Interviewer: The target is a putative tRNA (adenine(37)-N6)-methyltransferase, with this sequence: MTAADPTGFTFQPIGYLQTPFADKFGIPRQPTLAPHATGVLKLLPPYDRAEAVRGLEAFSHVWLTFVFHQTAGQWSPTVRPPRLGGNQRIGVFACRSPFRPNPLGLSLVQLRSISTDEGVVLTFSGVDLVDGTPILDIKPYIPYVESQPDARSGFVSGEPARLQVVFSELAEQQCQRYQTRYPELRALIVDVLTQDPRPAYADDPARRYGVRLYTLDVKWRCDGQSAFVESLDSL

The starting nanobody, numbered sequentially along its chain, is: QLQLVESGGGLVQAGGSLRLSCTASGSSNYMGWFRQGPGKEREFVALITSLNDYTNYADSVKGRFTISRDNAKNTLYLQMNSLKSEDTAVYYCAAIKYRFLPPYLVWGKGTRVTVSS

Modelled complex:
């Protein structure tokens, strides 16, 4: 049992983010290129005040400060990032691993809308967080101050190659049947799979993968150039 | 809040054409047409999104139906050509809302299309 540090800081969530991602597998590495990855944040009392979001609608993008709630209390000074094949250890502060001393994260998202009719509800596109992630704060993204397109990124490479996404006849029919319940489902599947969510160095075209979106398990295969969606299974 | 009003339905001979309209009380990033035929479930017909002007069509209508929109008038259109008896249905306009997930559709009251042989 860990006692609270009296010199520490205690934060309360302002809300819990709803997202399509039931778990972390399949979450886009470049979420700004996944516009159909929608997030919904209903602010909790006492933060559900319309005046708290006044003026935020003038910004197209915001930072979400969030908690890696599934790994809190688990950290070490070094980690093996999956991006490096799992063989190399790097310092925890040289990566964005959730296994860090204070399990805080930053996510840049596009602000789609704000509703103040019944409480305060914000909607976002391009989310990269698991469903139920606690949100601590919202700040506007200010491009003049924050954009540094020429910065070096160490071992984190630039934009990954995109796969072409092809649907089987069965998968197309399933997407059409789901059009009422999940209106953007096909587009969401494309957003996710085009970013190749396979483990690094996976190249076996016979291997089948699954990605969980909402209550569905999307079954797919990859030949290195195309992601082939075979079927959508109910969970 | 968001209200959708369809018009343009009616009786038409097989092989004929009709143009459906849907006027929305506000904008939406996703608008579409669905239809419900006699004894059938409501089914997808066509959609258009404001993101990259993407359109998609059900296989049964590809090449015959064209969806378009006029953003200045908040109006969605469905041009239906080469109509067949199986196109007989009530046609519903739909728009997406994101207040909770998954995103969901709001519906108009529908407009009836009858294709006679």
């Amino acid at each position: 049992m860990t006692a609270a540090d009296p010199t520490g800081f205690t934060f309360q969530p302002i809300g819990y983010l709803q997202t399509p991602f039931a778990d972390k597998f399949g979450i886009p590495r470049q979420p700004t290129l996944a516009p159909h990855a929608t997030g919904v944040l209903k602010l909790l009392p006492p933060y559900d005040r319309a005046e708290a979001v006044r003026g935020l609608e003038a910004f197209s993008h915001v930072w979400l400060t969030f908690v890696f709630h599934q790994t809190a209390g688990q950290w070490s000074p070094t980690v093996r990032p999956p991006r490096l094949g799992g063989n190399q250890r790097i310092g925890v502060f040289a990566c964005r691993s959730p296994f860090r001393p204070n399990p805080l994260g930053l996510s840049l998202v596009q602000l789609r809308s704000i509703s103040t009719d019944e409480g305060v509800v914000l909607t976002f596109s391009g989310v990269d967080l698991v469903d139920g992630t606690p949100i601590l704060d919202i700040k506007p993204y200010i491009p003049y101050v924050e954009s540094q397109p020429d910065a070096r990124s160490g071992f984190v490479s630039g934009e990954p190659a995109r796969l072409q996404v092809v649907f089987s006849e069965l998968a197309e029919q399933q997407c059409q049947r789901y059009q009422t319940r999940y209106p953007e489902l096909r587009a969401l599947i494309v957003d996710v799979l085009t970013q190749d969510p396979r483990p690094a160095y996976a190249d076996d075209p016979a291997r089948r993968y699954g990605v969980r979106l909402y209550t569905l398990d999307v079954k797919w295969r990859c030949d290195g150039q195309s992601a082939f969606v075979e079927s959508l299974d109910s969970l | 809040q968001l209200q959708l009003v369809e018009s343009g339905g009616g009786l038409v001979q097989a092989g004929g054409s009709l143009r459906l309209s849907c006027t929305a009380s506000g904008s939406s990033n996703y608008m579409g047409w669905f239809r419900q035929g006699p004894g059938k479930e409501r089914e997808f017909v066509a959609l258009i999104t404001s993101l990259n002007d993407y359109t998609n069509y059900a296989d049964s209508v590809k090449g015959r139906f064209t969806i378009s929109r006029d953003n200045a008038k908040n109006t969605l259109y469905l041009q239906m050509n080469s109509l067949k008896s199986e196109d007989t249905a009530v046609y519903y306009c739909a728009a997406i809302k994101y207040r909770f997930l998954p995103p969901y559709l709001v519906w108009g009251k529908g407009t009836r299309v009858t294709v006679s042989s």

Designer: Every structure and every effect on binding here comes from a computational prediction, and none is measured.

Interviewer: What does R99L do, in the binder's CDR3 loop?

Designer: It is expected to help, and becomes the current lead. Binder Arg99 forms a salt bridge with target Glu118 and hydrogen bonds to that residue's backbone and to Ser115. Leucine gives these up to rest against Val121 on a target strand. Exposed polar bonds compete with water, so the nonpolar contact may be worth more in this setting.

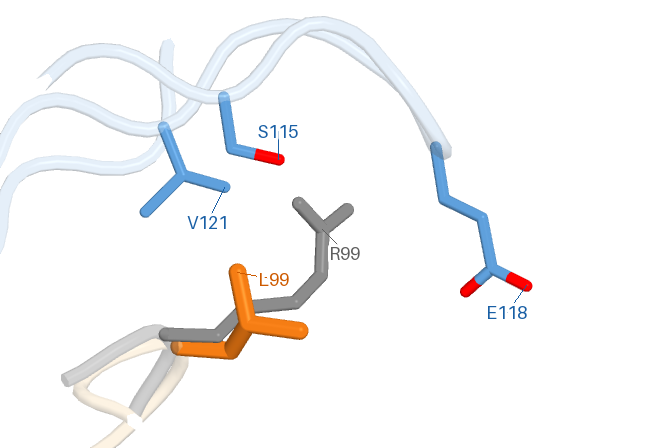
R99L is shown near target Ser115, Glu118 and Val121, with the old side chain gray, the new one orange and target residues blue. In every panel, a dashed line is a polar contact in that particular model; some don't hold up in repeat predictions, and the text doesn't count them.

Interviewer: And Y98H/L101H, in the same loop?

Designer: That variant ranks far worse than the current lead, and the model cannot place it reliably. Binder Tyr98 had hydrogen bonded to target Arg112 and Glu184, while Leu101 lay against target Gln18, Thr19, Thr38, Val40 and Tyr214. Histidine is shorter than tyrosine and more polar than leucine, so either change could be responsible.

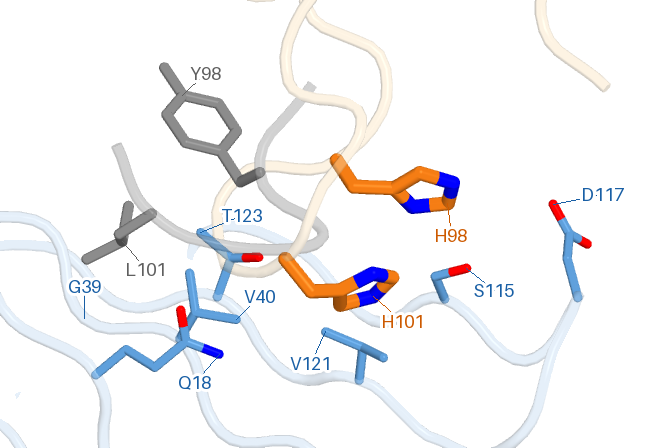
Y98H/L101H is overlaid on the earlier pose, near target Gln18, Val40 and Thr123.

Interviewer: How about L47W, just before CDR2?

Designer: The predicted effect is strongly negative. Binder Leu47 only grazes target Gln179, yet with tryptophan no dependable binding arrangement emerges. So small a contact doesn't explain the result, though the large ring may crowd its neighbors.

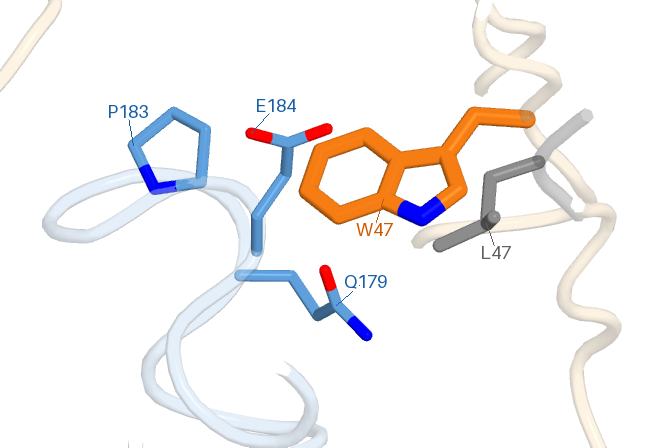
L47W appears with target Gln179, Pro183 and Glu184.

Interviewer: What happens with Y98Q/P102L/L105I, all in CDR3?

Designer: By the model, it is much less likely to bind, and its position is uncertain. In the current lead, binder Pro102 sits against target Tyr182 and Tyr214, and Leu105 against target Pro183. The variant removes the aromatic ring at 98, frees the backbone at 102 and moves the branching at 105. Any of these might unsettle the loop.

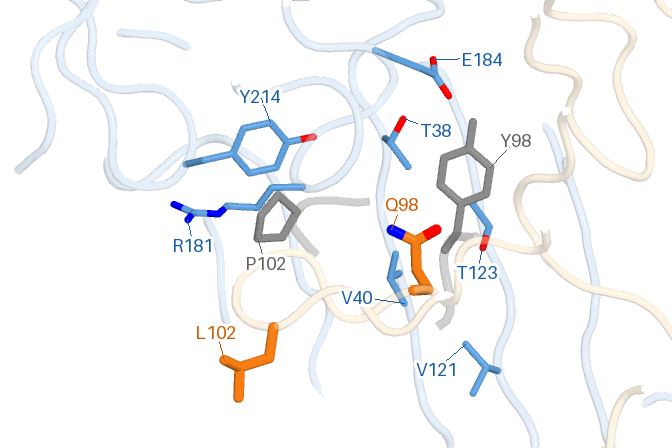
Y98Q/P102L is drawn with target Thr38, Thr123, Glu184 and Tyr214.

Interviewer: Where does L101G/P103Q stand?

Designer: Far worse in the ranking, with no trustworthy pose. Glycine could still make binder Leu101's backbone hydrogen bond to target Gln18, but has no side chain to cover the surrounding patch. Binder Pro103 only brushes the target, around Pro183 and Tyr214. Both changes add flexibility, which plausibly compounds the lost packing.

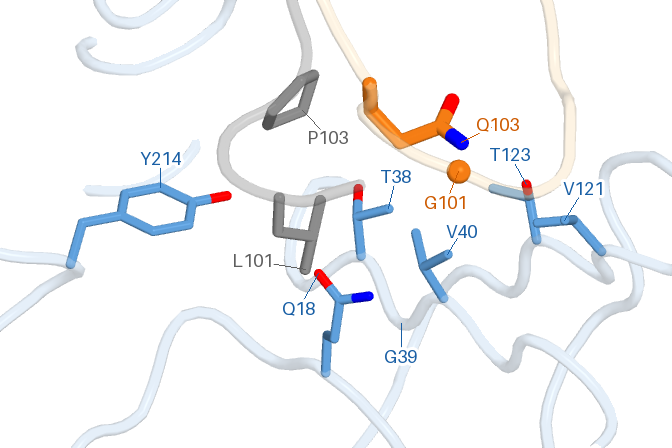
L101G/P103Q is superimposed on the earlier pose beside target Gln18, Thr38, Val40 and Tyr214.

Interviewer: And L99S/L101V/P102D?

Designer: It is expected to hurt badly, and the model finds no convincing fit. Serine removes the leucine that meets target Val121, valine shortens the reach at binder position 101, and aspartate puts a charge where proline met the target's tyrosines. Together they probably strip too much nonpolar surface from CDR3. The current lead still carries only R99L.

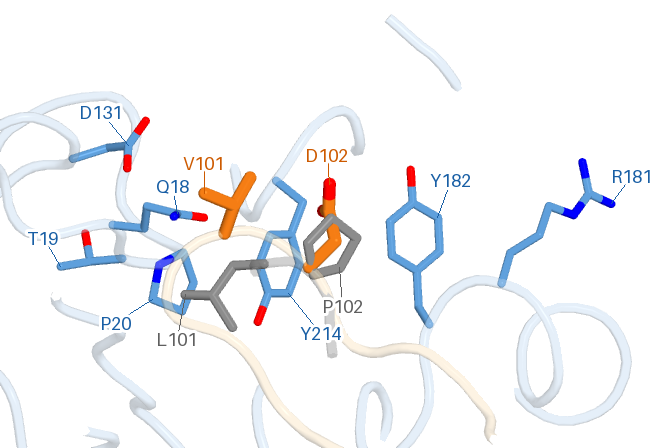
L101V/P102D is laid onto the earlier pose near target Gln18, Tyr182 and Tyr214.

Interviewer: What about Y30N/Y98V/L99R, which brings in CDR1?

Designer: It ranks better, and all three changes carry forward. The binder shifts its pose. Its Tyr30 had hydrogen bonded to target Gln179, whereas Asn30 lightly meets the target around Arg112. Val98 gives up tyrosine's hydrogen bonds and rests on target Val40 and Thr123. The restored Arg99 bonds to the backbone of target Glu118, despite the target's positive Lys42 nearby.

Elsewhere, binder Asn29 gains a bond to the backbone of target Ile114, and framework Phe34 and Arg42 meet target Pro183 and Thr180, while binder Ile96 loses its packing. The benefit may belong to this whole rearrangement.

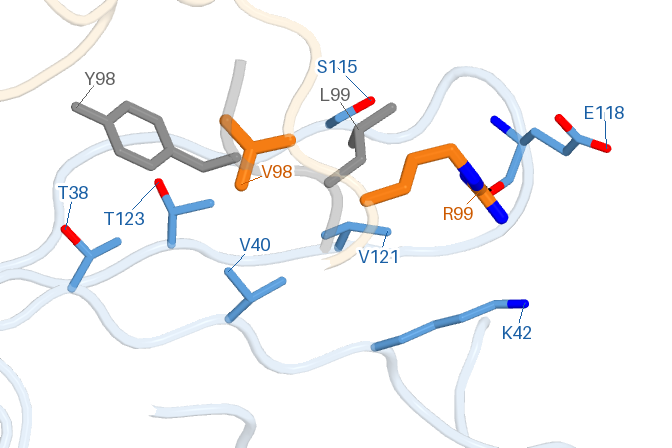
Y98V/L99R is shown with target Val40, Lys42, Glu118 and Thr123.

Interviewer: How does N52Q, in CDR2, compare?

Designer: Its predicted effect is negative, and large. Binder Asn52 lies against target Ser60 and Gln110. The longer glutamine keeps the Ser60 contact and bonds to the backbone of target Glu57, but binder Asn29 and Tyr54 lose their hydrogen bonds to target Ile114 and Arg112. The extra reach seems to cost more than it gains.

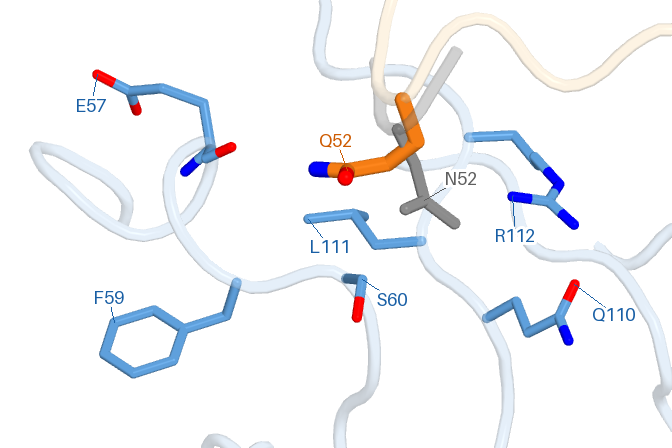
N52Q appears beside target Glu57, Ser60 and Gln110.

Interviewer: And S50W/L51G/F100Y, across CDR2 and CDR3?

Designer: That ranks worse. Binder Leu51 had nestled against target Glu57 and the stretch from Leu111 to Ile114, pairing backbones with Arg112. In the variant's shifted pose, neither Gly51 nor Trp50 keeps steady contact, and Tyr100 only skims target Gln18, where phenylalanine packed. New contacts elsewhere apparently fail to make up for the loosened grip.

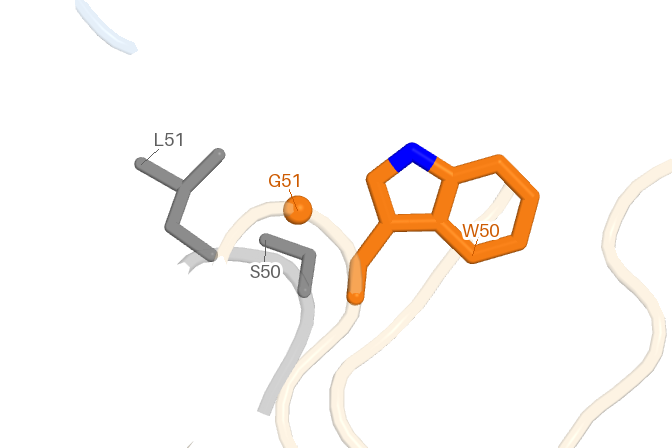
S50W/L51G is shown with the old binder laid onto the new pose, and no target residue close enough to draw.

Interviewer: What does N52D/L101F/P102I give?

Designer: A variant far less likely to bind, by the model, with no reliable placement. It adds a charge near target Ser60, enlarges the leucine lying on target Val40 and Tyr214, and replaces the proline against target Arg181 and Tyr182. A poorer CDR3 fit is plausible, but the three effects can't be separated.

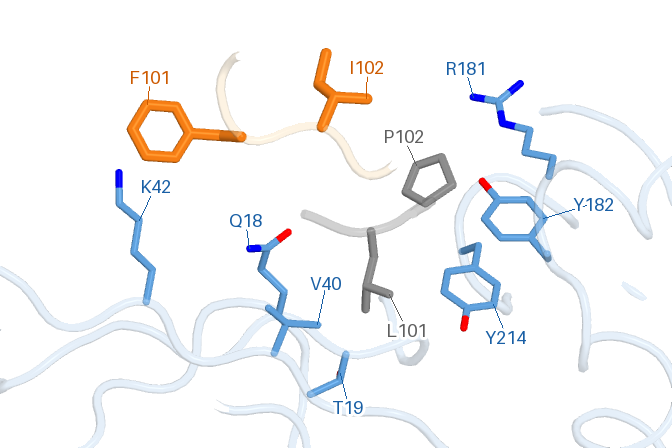
L101F/P102I is overlaid on the earlier pose with target Val40, Arg181, Tyr182 and Tyr214.

Interviewer: How about T49E/V98S/P102V?

Designer: It is expected to hurt greatly, and the pose is unresolved. Binder Thr49, in CDR2, had hydrogen bonded to the backbone of target Arg112, a close approach that may not suit a long, charged glutamate. Serine offers less nonpolar surface to target Val40 and Thr123, and CDR3 again loses Pro102.

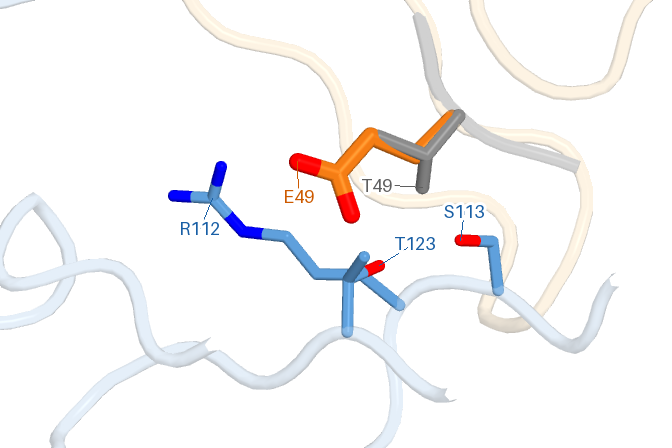
T49E is placed on the earlier pose near target Arg112, Ser113 and Thr123.

Interviewer: And S50N/V98Y/F100L?

Designer: The predicted effect is positive, making this the current lead. Binder Tyr98 keeps valine's contacts with target Val40 and Thr123 and adds Thr38. Asn50 touches the target as lightly as serine did, and Leu100 meets target Gln18 as phenylalanine did. Binder Arg99 also regains its salt bridge to target Glu118. That pairing and fuller coverage of the strands could explain the gain, though no change is isolated.

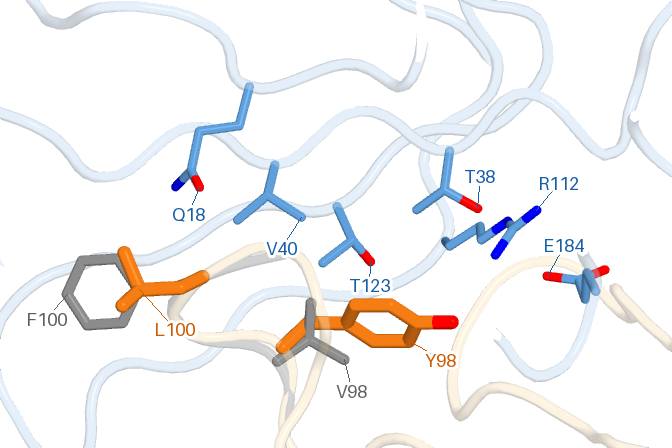
V98Y/F100L is drawn with target Gln18, Thr38, Val40 and Thr123.

Interviewer: What happens with N50Y/L51W in CDR2?

Designer: It ranks far worse. The binder moves, and its Tyr50 hydrogen bonds to target Thr38 and the Pro35 backbone. But Trp51 only grazes target Arg112, without leucine's broad packing or backbone pairing, and framework contacts to target Gln179, Thr180 and Pro183 disappear. Two bulky rings may not fit the previous arrangement.

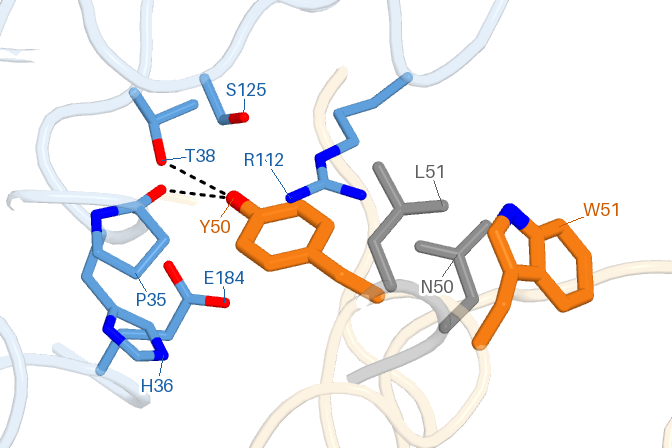
N50Y/L51W appears near target Pro35, Thr38 and Arg112, with the old binder laid onto the new pose.

Interviewer: Where does L47T/Y54K/L105K land?

Designer: The model makes it much less likely to bind and cannot settle on a pose. Binder Leu47 and Tyr54 both lay against target Glu184, with the tyrosine hydrogen bonding to it and to Arg112. Leu105 only brushed target Thr180. Lysine at 54 might suit the glutamate, but it lacks the ring and could repel the arginine. The other changes may contribute too.

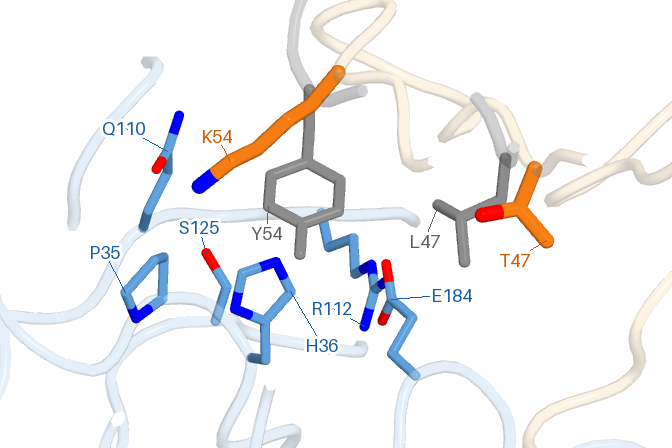
L47T/Y54K is shown with target His36, Arg112 and Glu184.

Interviewer: And Y54L/N56Y/L99 in place of arginine, that is, Y54L/N56Y/R99L?

Designer: The predicted effect is sharply negative. Binder Leu54 holds no steady contact. Just past CDR2, Tyr56 trades asparagine's bonds to target His36 and Glu184 for one to Glu172 on a helix. Leu99 gives up target Glu118 and only skims Val121. R99L was favorable alone in the starting design, so either its value depends on the pose or its companions outweigh it.

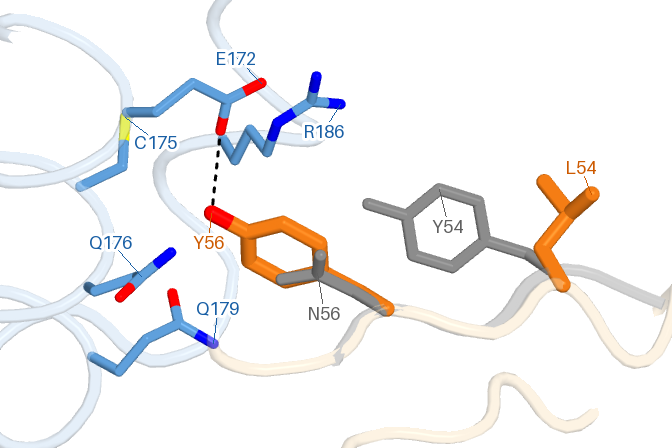
Y54L/N56Y is drawn near target Glu172, Gln179 and Arg186, with the old binder laid onto the new pose.

Interviewer: What about N29G/T49R/P102I, one change in each CDR?

Designer: It ranks far worse, without a credible pose. Binder Asn29 and Thr49 had hydrogen bonded to the target backbone at Ile114 and Arg112. Glycine may loosen CDR1, arginine brings positive charge toward target Arg112, and isoleucine replaces the proline against target Tyr182. Any of them could matter.

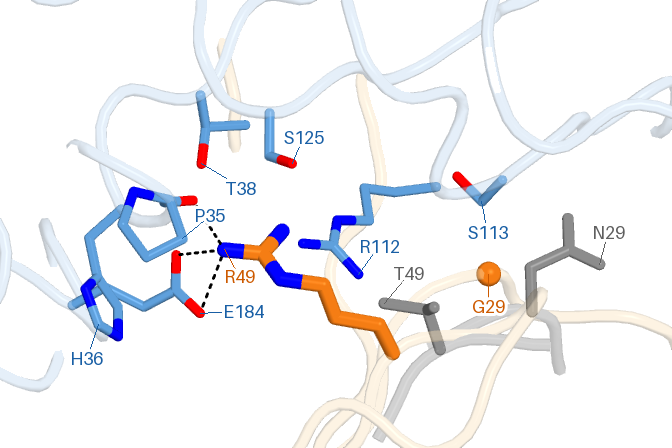
N29G/T49R appears with target His36, Arg112 and Ser113.

Interviewer: How does N30S/N52D fare?

Designer: It is expected to help, and both changes are kept. The pose shifts, with binder Ser30 bonding to target Glu184 where asparagine had bonded to Ser113. Binder position 52 leaves target Ser60 and Leu111 to rest on Pro35 and hydrogen bond to His36, although the target's negative Asp191 is close. Some framework contacts go, but binder Thr49, Asn50 and Leu51 gain contacts with target His36, Arg112 and Pro35, respectively. The pair seems to favor a new seat for CDR2.

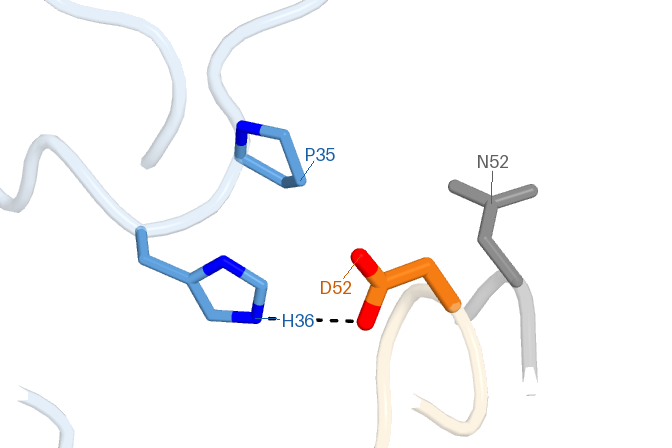
N52D is shown beside target Pro35 and His36, with the old binder laid onto the new pose.

Interviewer: Which design ranks best overall?

Designer: That one, which ranks far better than the start and has a confidently predicted interface. Its net changes are Y30S/S50N/N52D/F100L, giving: QLQLVESGGGLVQAGGSLRLSCTASGSSNSMGWFRQGPGKEREFVALITNLDDYTNYADSVKGRFTISRDNAKNTLYLQMNSLKSEDTAVYYCAAIKYRLLPPYLVWGKGTRVTVSS

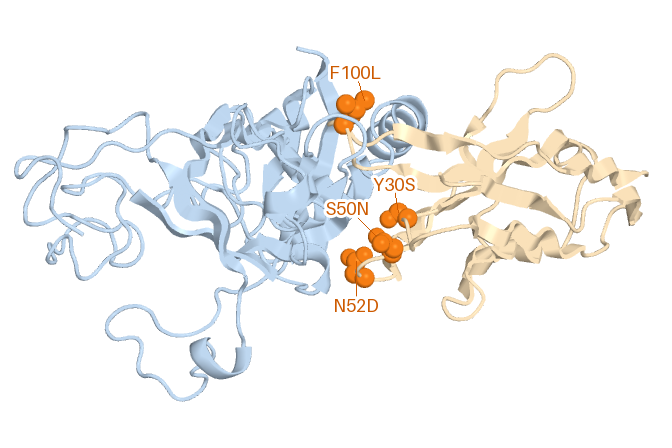
The whole final complex has the target in pale blue and the binder in pale orange, with side chains that differ from the start as orange spheres.

Interviewer: So what does this target want from a binder?

Designer: The predictions favor a CDR3 with leucine at 101, covering the target patch around Gln18 and Val40, and proline at 102 against target Tyr182 and Tyr214. Every variant replacing either ranks far worse, though always alongside other changes. Tyrosine at 98 combines packing with a bond to target Glu184, and arginine at 99 reaches target Ser115 and Glu118. Valine at 98 and leucine at 99 can serve in some settings.

Elsewhere, they favor small polar side chains at binder positions 30, 49, 50 and 52, bonding to target Glu184, His36 and Arg112. Beside these, leucine at 51 covers target Pro35, and tyrosine at 54 meets the target helix at Arg186. They argue against tryptophan at 47, glutamine at 52, and combinations that put bulky rings at 50 and 51, place long charged residues at 49, or remove Tyr54.